Binding a bacterial LprI domain, one round at a time

The surface this binder covers is part beta strand and part helix, with hydrophobic side chains among lysines and arginines. It belongs to a bacterial target, the lysozyme inhibitor LprI N-terminal domain-containing protein. All structures and effects on binding here are computed, and none has been tested by experiment.

Target: MSMLASVLFVLAQAAAPAGVDTSKVDPKVAAQVPVITEKLRQWRGTWAAVDGKLACRTVKTSGDEEVDKIGCFATLTCVKPAYPELKAIADGKGTEDDKKLRMRAKLDSLQTCMTRHRGQGIAELALKRGKGA

The starting 70-residue minibinder: MEKLGKFIIQLGNNEFLAVYIEKLEDGRVIAEISNAKGLIVVVEVKESDSFEEHVEKVLKAWDELMRRLQ

This is the structural model for those sequences.
């Protein structure tokens, strides 16, 4: 319930210019949000640099290819700008324990970015599927 | 201890798991799994495991821990 309201609120506010009332969302679209959100919760991904290019892949599918793509797109969008720092931590000096701590902290710092792009992906897919319902 | 590799698993709830594959002095190979909150799980794996086999064992161990913490 609260996750639905948060995603719907973000969608409505992100799309609206100043002064436009976006207080309501199409019930068919709203109904898609919890379905997509639950599927995404089941998804597991991984990412790595392959031949100098950052790539993401699904290691446990949600069962829905469009939902799996939300997971990887959010991951790449947030990790790509942070990758030079992540690589510098991994390749840099210091004890392995220090590197592990700094790696966890840097990855944790991406949660706000991940939340935003995950929410945008859910909203976009909900719009697509709500219109087709 | 010998470092064999590392990878990140991205969870669908925006959390991540950092995974380190390490060979111990006695020849055993482990996966050390941690999240941002510092929770750590260790599971034995094989050096001959594929990446997919490592991921499967890691996710099994993590999911089991999460069930026990409920």
């Amino acid at each position: 319930m609260s996750m639905l309201a948060s995603v719907l609120f973000v969608l409505a506010q992100a799309a609206a210019p100043a002064g436009v009332d976006t207080s309501k969302v199409d019930p068919k679209v709203a109904a898609q949000v919890p379905v997509i959100t639950e599927k995404l919760r089941q998804w597991r991904g991984t990412w790595a640099a392959v031949d100098g290019k950052l790539a993401c892949r699904t290691v446990k599918t949600s069962g829905d290819e469009e939902v799996d793509k939300i997971g990887c797109f959010a991951t790449l969008t947030c990790v790509k700008p942070a990758y030079p720092e992540l690589k510098a931590i991994a390749d840099g000096k210091g004890t392995e324990d220090d590197k592990k701590l700094r790696m966890r902290a840097k990855l944790d710092s991406l949660q706000t970015c991940m939340t935003r792009h995950r929410g945008q992906g859910i909203a976009e897919l909900a719009l697509k599927r709500g219109k087709g319902a | 201890m010998e470092k064999l590799g590392k990878f990140i698993i991205q969870l669908g709830n925006n959390e991540f798991l950092a995974v380190y594959i390490e060979k111990l002095e006695d020849g055993r190979v482990i996966a050390e799994i941690s999240n941002a909150k510092g929770l750590i799980v260790v599971v034995e794996v094989k050096e001959s495991d594929s990446f997919e086999e490592h991921v499967e064992k890691v996710l099994k161990a993590w999911d089991e821990l999460m069930r026990r913490l409920q």

Mutations are always in the binder. Each round modifies the running best, initially the starting design, and is compared with it.

Round 1. A18, on the binder's second strand, makes no steady target contact. Following A18F, how does binding compare with the running best?

Prediction: It binds far worse. The ring reaches target M103, but binder I8 loses target L107 and binder F16 loses target R104. The added bulk may displace neighboring packing.

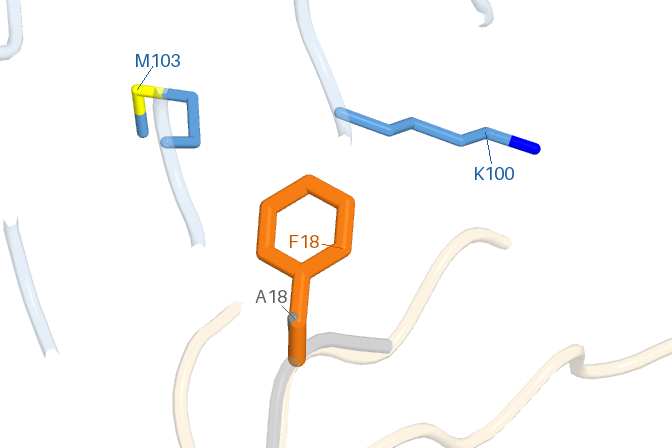
A18F beside target K100 and M103, with the old side chain gray, the new one orange and target residues blue. Each close-up shows one of several predicted models, with close polar atoms joined by dashes; the text goes by what most predictions agree on, which may be fewer bonds.

Round 2. Binder E22, on the same strand, forms a salt bridge with target K100. What does E22D do to affinity?

Prediction: Nothing meaningful. The shorter aspartate keeps the charge but has no steady contact, suggesting that the bridge contributes little.

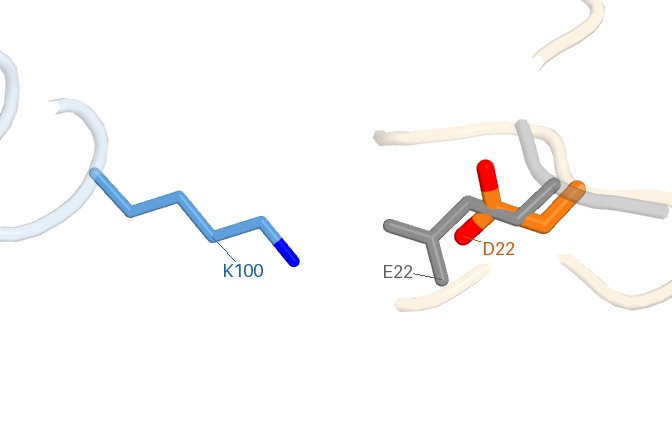
E22D with target K100.

Round 3. Binder F16, also on the second strand, rests against target R104, L107 and D108, while binder A18 has no steady partner. Gain, loss or no change from F16I+A18F?

Prediction: Loss. I16 retains target L107, and F18 lies against target K100, M103, R104 and L107. Binder I8 again loses target L107, so the ring may still crowd this helix, though the mutations' effects are mixed.

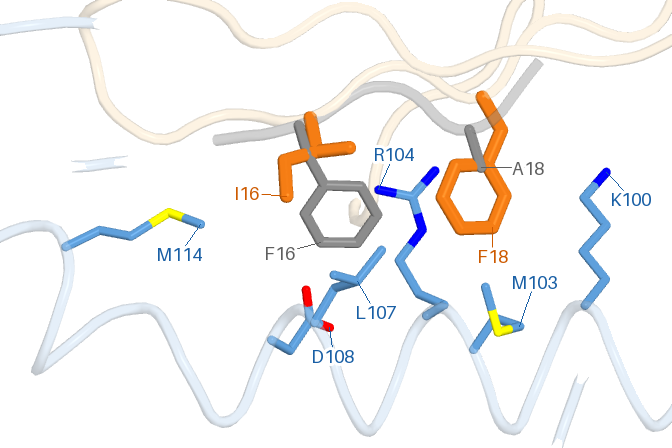
F16I+A18F with target K100, M103, R104, L107, D108 and M114.

Round 4. Q10, on the binder's first strand, touches target W43, T75 and M114 and pairs its backbone with target G45. Binder E22 bridges to target K100. How is binding affected by Q10N+E22Y?

Prediction: Hardly at all, but the pose is different. N10 pairs with the backbone of target L54, and Y22 has no steady contact. That says little about whether the original site tolerates either mutation, and neither is kept.

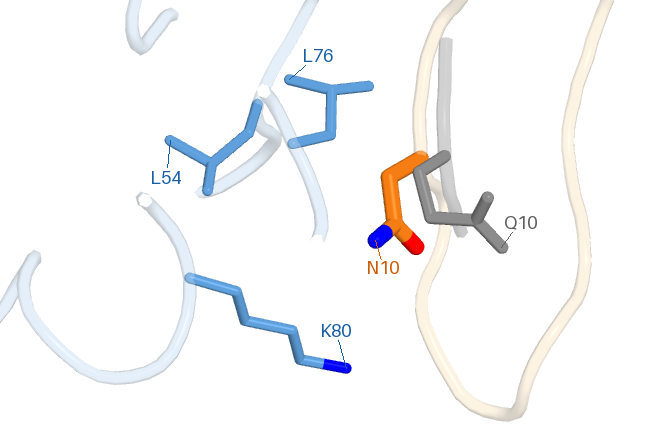
Q10N with target L54, L76 and K80, the old binder laid onto the new pose.

Round 5. V55, in the binder's helix, sits against target V59. Does binding survive V55L intact?

Prediction: No, it weakens. Leucine touches the same valine, but the pose shifts, perhaps because the longer side chain needs more room.

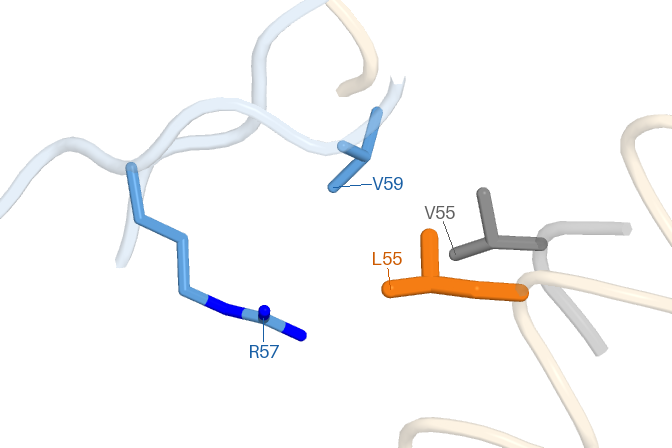
V55L with target R57 and V59.

Round 6. N35, on the binder's third strand, grazes target R104, and F51, in its helix, leans on target T46 and R57. Following N35Q+F51W, how does the binder compare with the running best?

Prediction: It binds comparably. Q35 stays marginal, and the larger W51 adds target V59. Binder I8 and F16 lose some packing, possibly offsetting that addition. The pair is set aside.

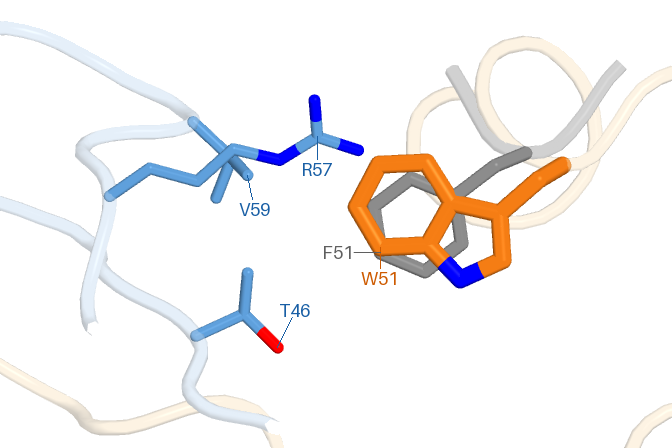
F51W with target T46, R57 and V59.

Round 7. I9, on the binder's first strand, only brushes target R44 and G45. What does I9Q do to affinity?

Prediction: Lowers it sharply. Q9 meets target W47, but the pose shifts and binder Q10 loses target T75 and M114. Isoleucine favors strand structure and may hold its neighbor in position despite touching little itself.

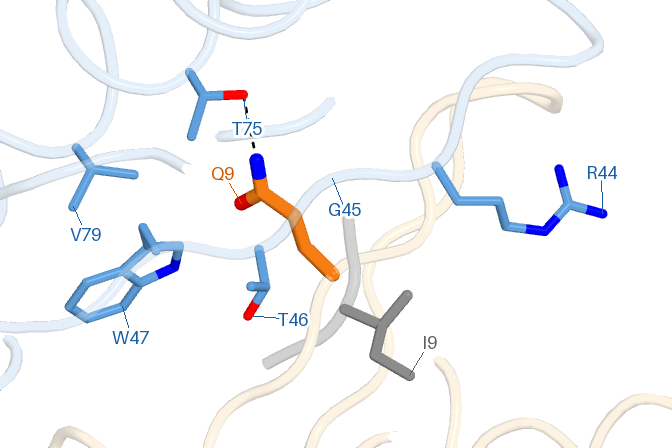
I9Q with target R44, G45, T46, W47, T75 and V79.

Round 8. Binder E22 still has its salt bridge to target K100. Gain, loss or no change from E22N?

Prediction: No change. Neutral asparagine finds no steady partner, so even the negative charge appears dispensable.

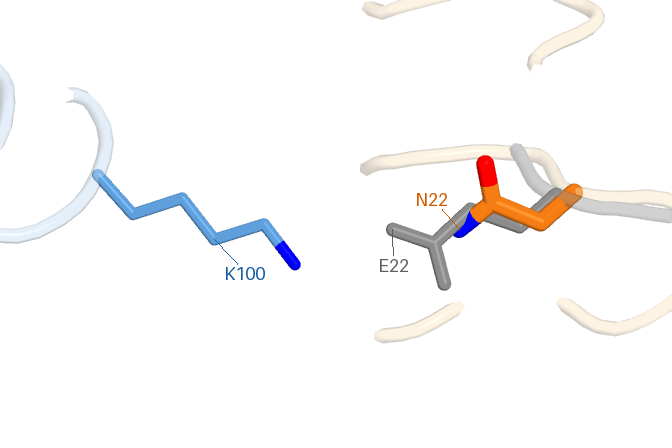
E22N with target K100.

Round 9. The same glutamate, paired with target K100, now becomes leucine. How is binding affected by E22L?

Prediction: Negatively. L22 has no steady contact, but neither did aspartate or asparagine, so the contacts do not explain the drop. The site may prefer a polar side chain.

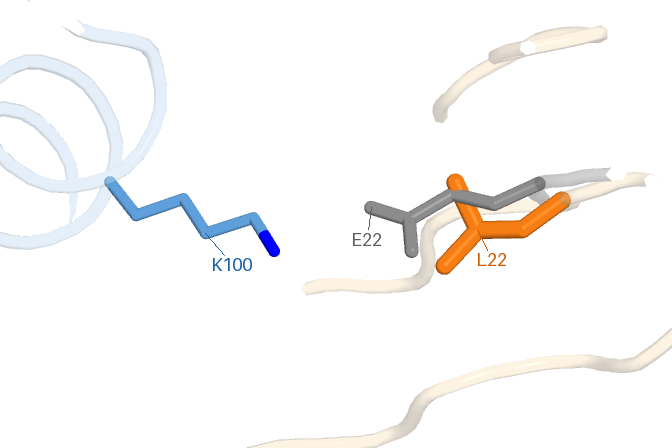
E22L with target K100.

Round 10. E15, on the binder's second strand, is in slight contact with target Q111, and E52, in its helix, forms a salt bridge with target R57. Does binding survive E15L+E52W intact?

Prediction: No, it weakens greatly, and no reliable pose emerges. Replacing acids with hydrophobic groups may suit this basic surface poorly, but neither mutation can be singled out.

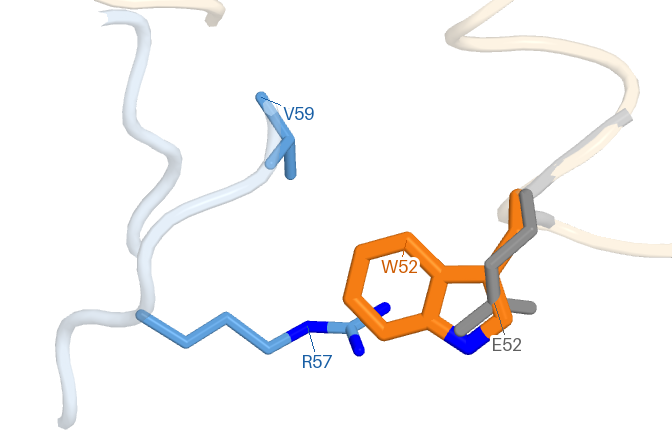
E52W with target R57 and V59, the variant laid onto the earlier design's pose.

Round 11. S34, on the binder's third strand, just reaches target R104. Following S34Q, how does binding compare with the running best?

Prediction: It binds better. Q34 lies against target K100 and R104 and hydrogen-bonds to R104. Glutamine probably spans a gap that serine cannot, with a polar tip suited to these basic residues. S34Q joins the running best.

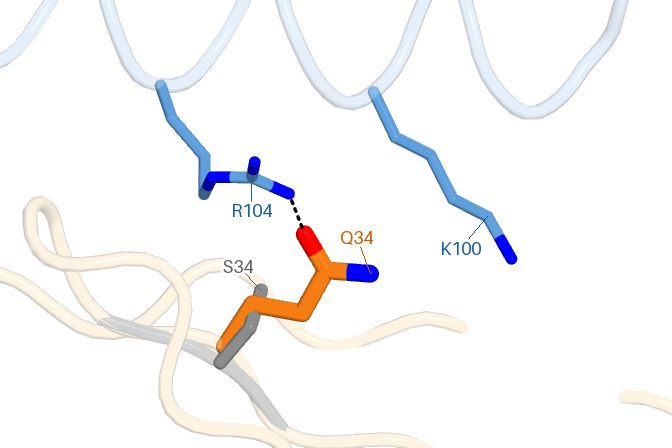
S34Q with target K100 and R104.

Round 12. G12, in a binder loop, uses its backbone to hydrogen-bond with target W43 and R118. Nearby, binder N14 touches target M114 and R118 and hydrogen-bonds to target T115. What does G12V+N14W do to affinity?

Prediction: Lowers it. V12 contacts target L40, R41 and R118, W14 has no steady partner, and those hydrogen bonds disappear. The turn may need glycine's flexibility, asparagine's amide, or both.

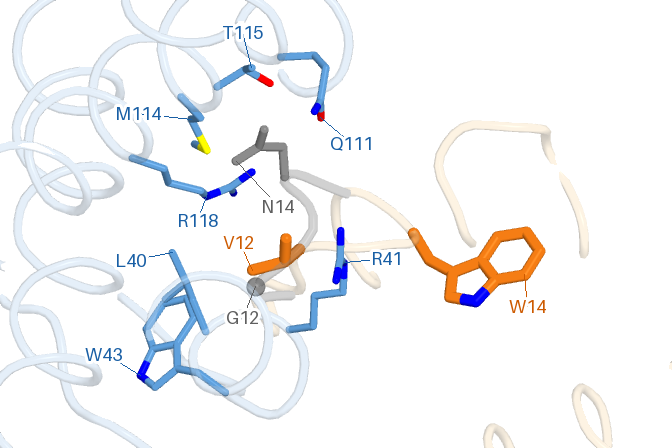
G12V+N14W with target L40, R41, W43, Q111, M114, T115 and R118.

Round 13. K6, on the binder's first strand, skims target A90, and binder F16 rests on target R104, L107 and D108. Gain, loss or no change from K6A+F16I?

Prediction: Gain. The pose shifts, and the backbone of A6 hydrogen-bonds to target Y83. I16 nestles among target L107, L110, Q111 and M114, with a backbone hydrogen bond to Q111. Binder I8 now pairs its backbone with target W47, and binder F7 reaches target A48. Smaller side chains may let the sheet settle closer, although the credit cannot be divided. Both join S34Q in the running best.

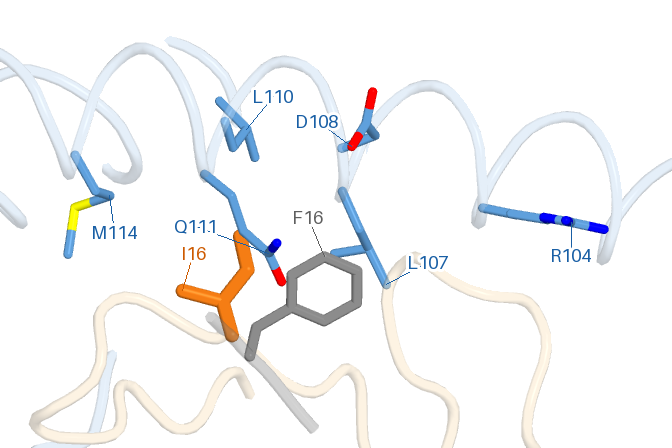
F16I with target R104, L107, D108, L110, Q111 and M114.

Round 14. Binder A18 now touches target M103 and L107. How is binding affected by A18F in this setting?

Prediction: Very negatively. F18 adds target R104, but binder F7 loses target A48 and binder K3 loses a hydrogen bond to target A90. Alanine seems to fit already, with a ring disturbing the seating of the first strand.

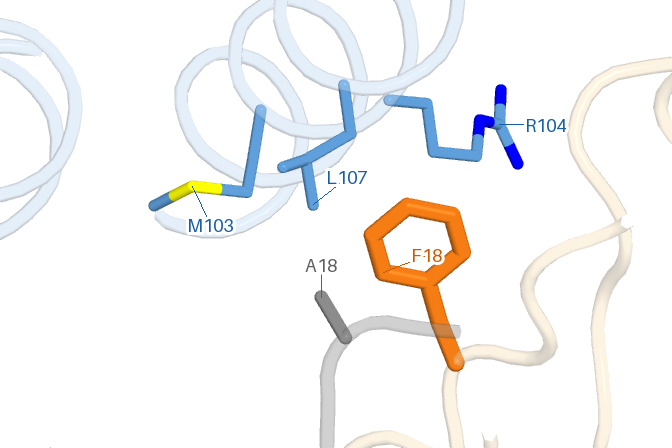
A18F with target M103, R104 and L107.

Round 15. Binder Q10 now fits among target W43, G45, T46, T75 and M114, hydrogen-bonding to T75 and the backbones of G45 and T46. Does binding survive Q10D intact?

Prediction: No, it weakens greatly. D10 gains a salt bridge to target R118 but loses its hold on target T46, while binder I8 leaves target V79 and L86. A short, charged side chain probably fills this partly hydrophobic pocket less well than a longer neutral one.

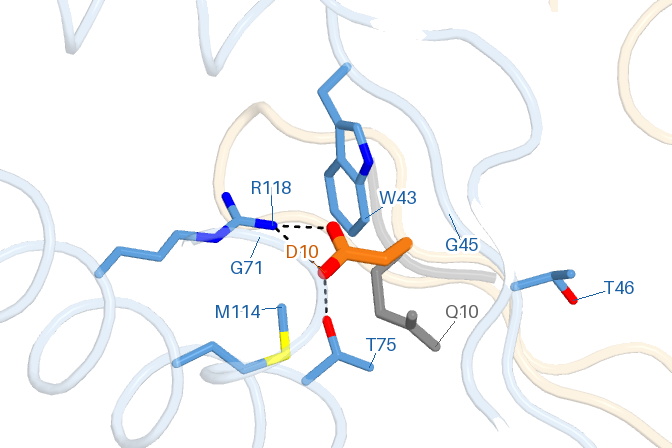
Q10D with target W43, G45, T46, G71, T75, M114 and R118.

Round 16. Binder Q34 now lies against target K100 and M103 and hydrogen-bonds to the K100 backbone. Following Q34S, how does binding compare with the running best?

Prediction: It binds far worse. Serine only grazes target R104, and binder K3 and F7 lose target A90 and A48, respectively. This reversal supports the idea that glutamine's reach matters.

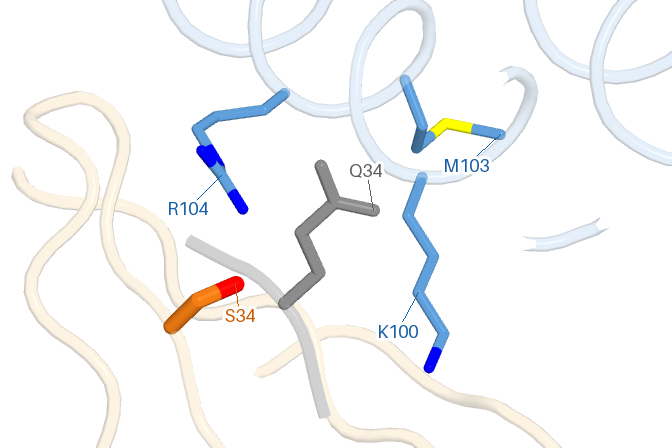
Q34S with target K100, M103 and R104.

Round 17. Binder A18 touches target M103 and L107, and binder Q34 holds target K100 and M103. What does A18F+Q34S do to affinity?

Prediction: Lowers it sharply. The pose shifts, F18 adds target R104, and S34 makes a backbone hydrogen bond with that arginine. The contacts with target A90 and A48 vanish again. Shrinking position 34 apparently does not compensate for the ring.

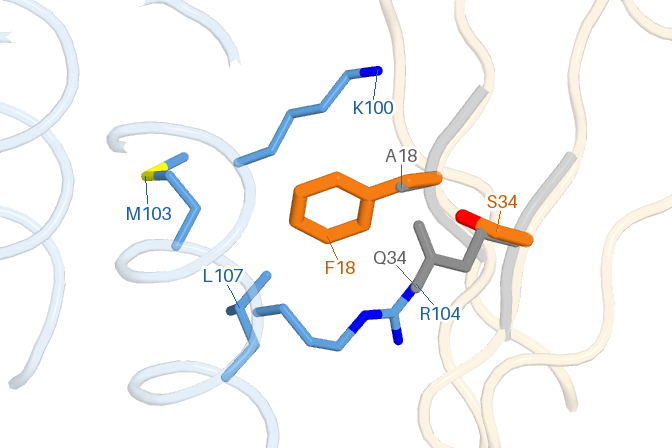
A18F+Q34S with target K100, M103, R104 and L107, the old binder laid onto the new pose.

Round 18. Binder Q10 occupies its pocket by target W43, T75 and M114, and binder A18 meets target M103 and L107. Gain, loss or no change from Q10D+A18F?

Prediction: No change, but in a different pose. D10 pairs with the backbone of target L54 and forms a salt bridge with target K80, while F18 touches target K69. Each mutation alone is strongly unfavorable, so this probably reflects an alternative docking rather than a repaired interface. Neither is kept.

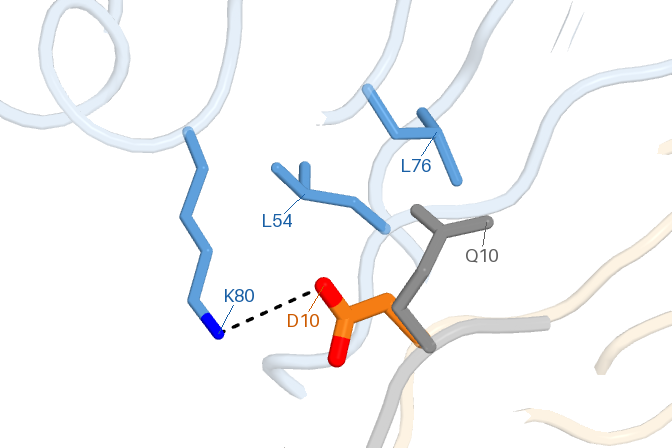
Q10D with target L54, L76 and K80, the old binder laid onto the new pose.

The overall best comes from round 13 and carries K6A+F16I+S34Q. It is predicted to bind far better than the starting design, with a confidently modeled interface.

Final sequence: MEKLGAFIIQLGNNEILAVYIEKLEDGRVIAEIQNAKGLIVVVEVKESDSFEEHVEKVLKAWDELMRRLQ

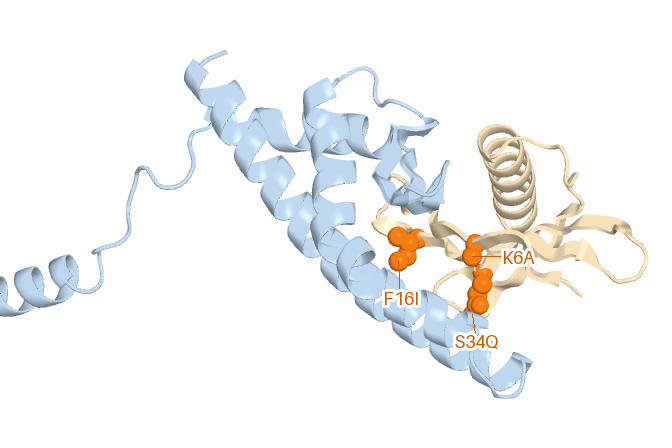
The final complex, with the target pale blue, the binder pale orange and side chains that differ from the start as orange spheres.

The predictions favor a binder whose first strand and following turn pair with the backbone of target W43, G45 and W47. Binder position 8 offers a hydrophobic side chain to target V79, Y83 and L86, and position 10 favors a long, neutral amide near target T75. Isoleucine at 9, glycine at 12 and asparagine at 14 are worth preserving, though the last two are only tested together.

Along the target helix from K100 to M114, the models favor alanine at binder position 18, glutamine at 34, and isoleucine at 16 in combination with alanine at 6. Position 22 accepts small polar residues without needing a salt bridge. The changes to avoid in this pose are a ring at 18, aspartate at 10, glutamine at 9, serine at 34, leucine at 22 or 55, and the paired hydrophobic replacements at 12 and 14 or at 15 and 52.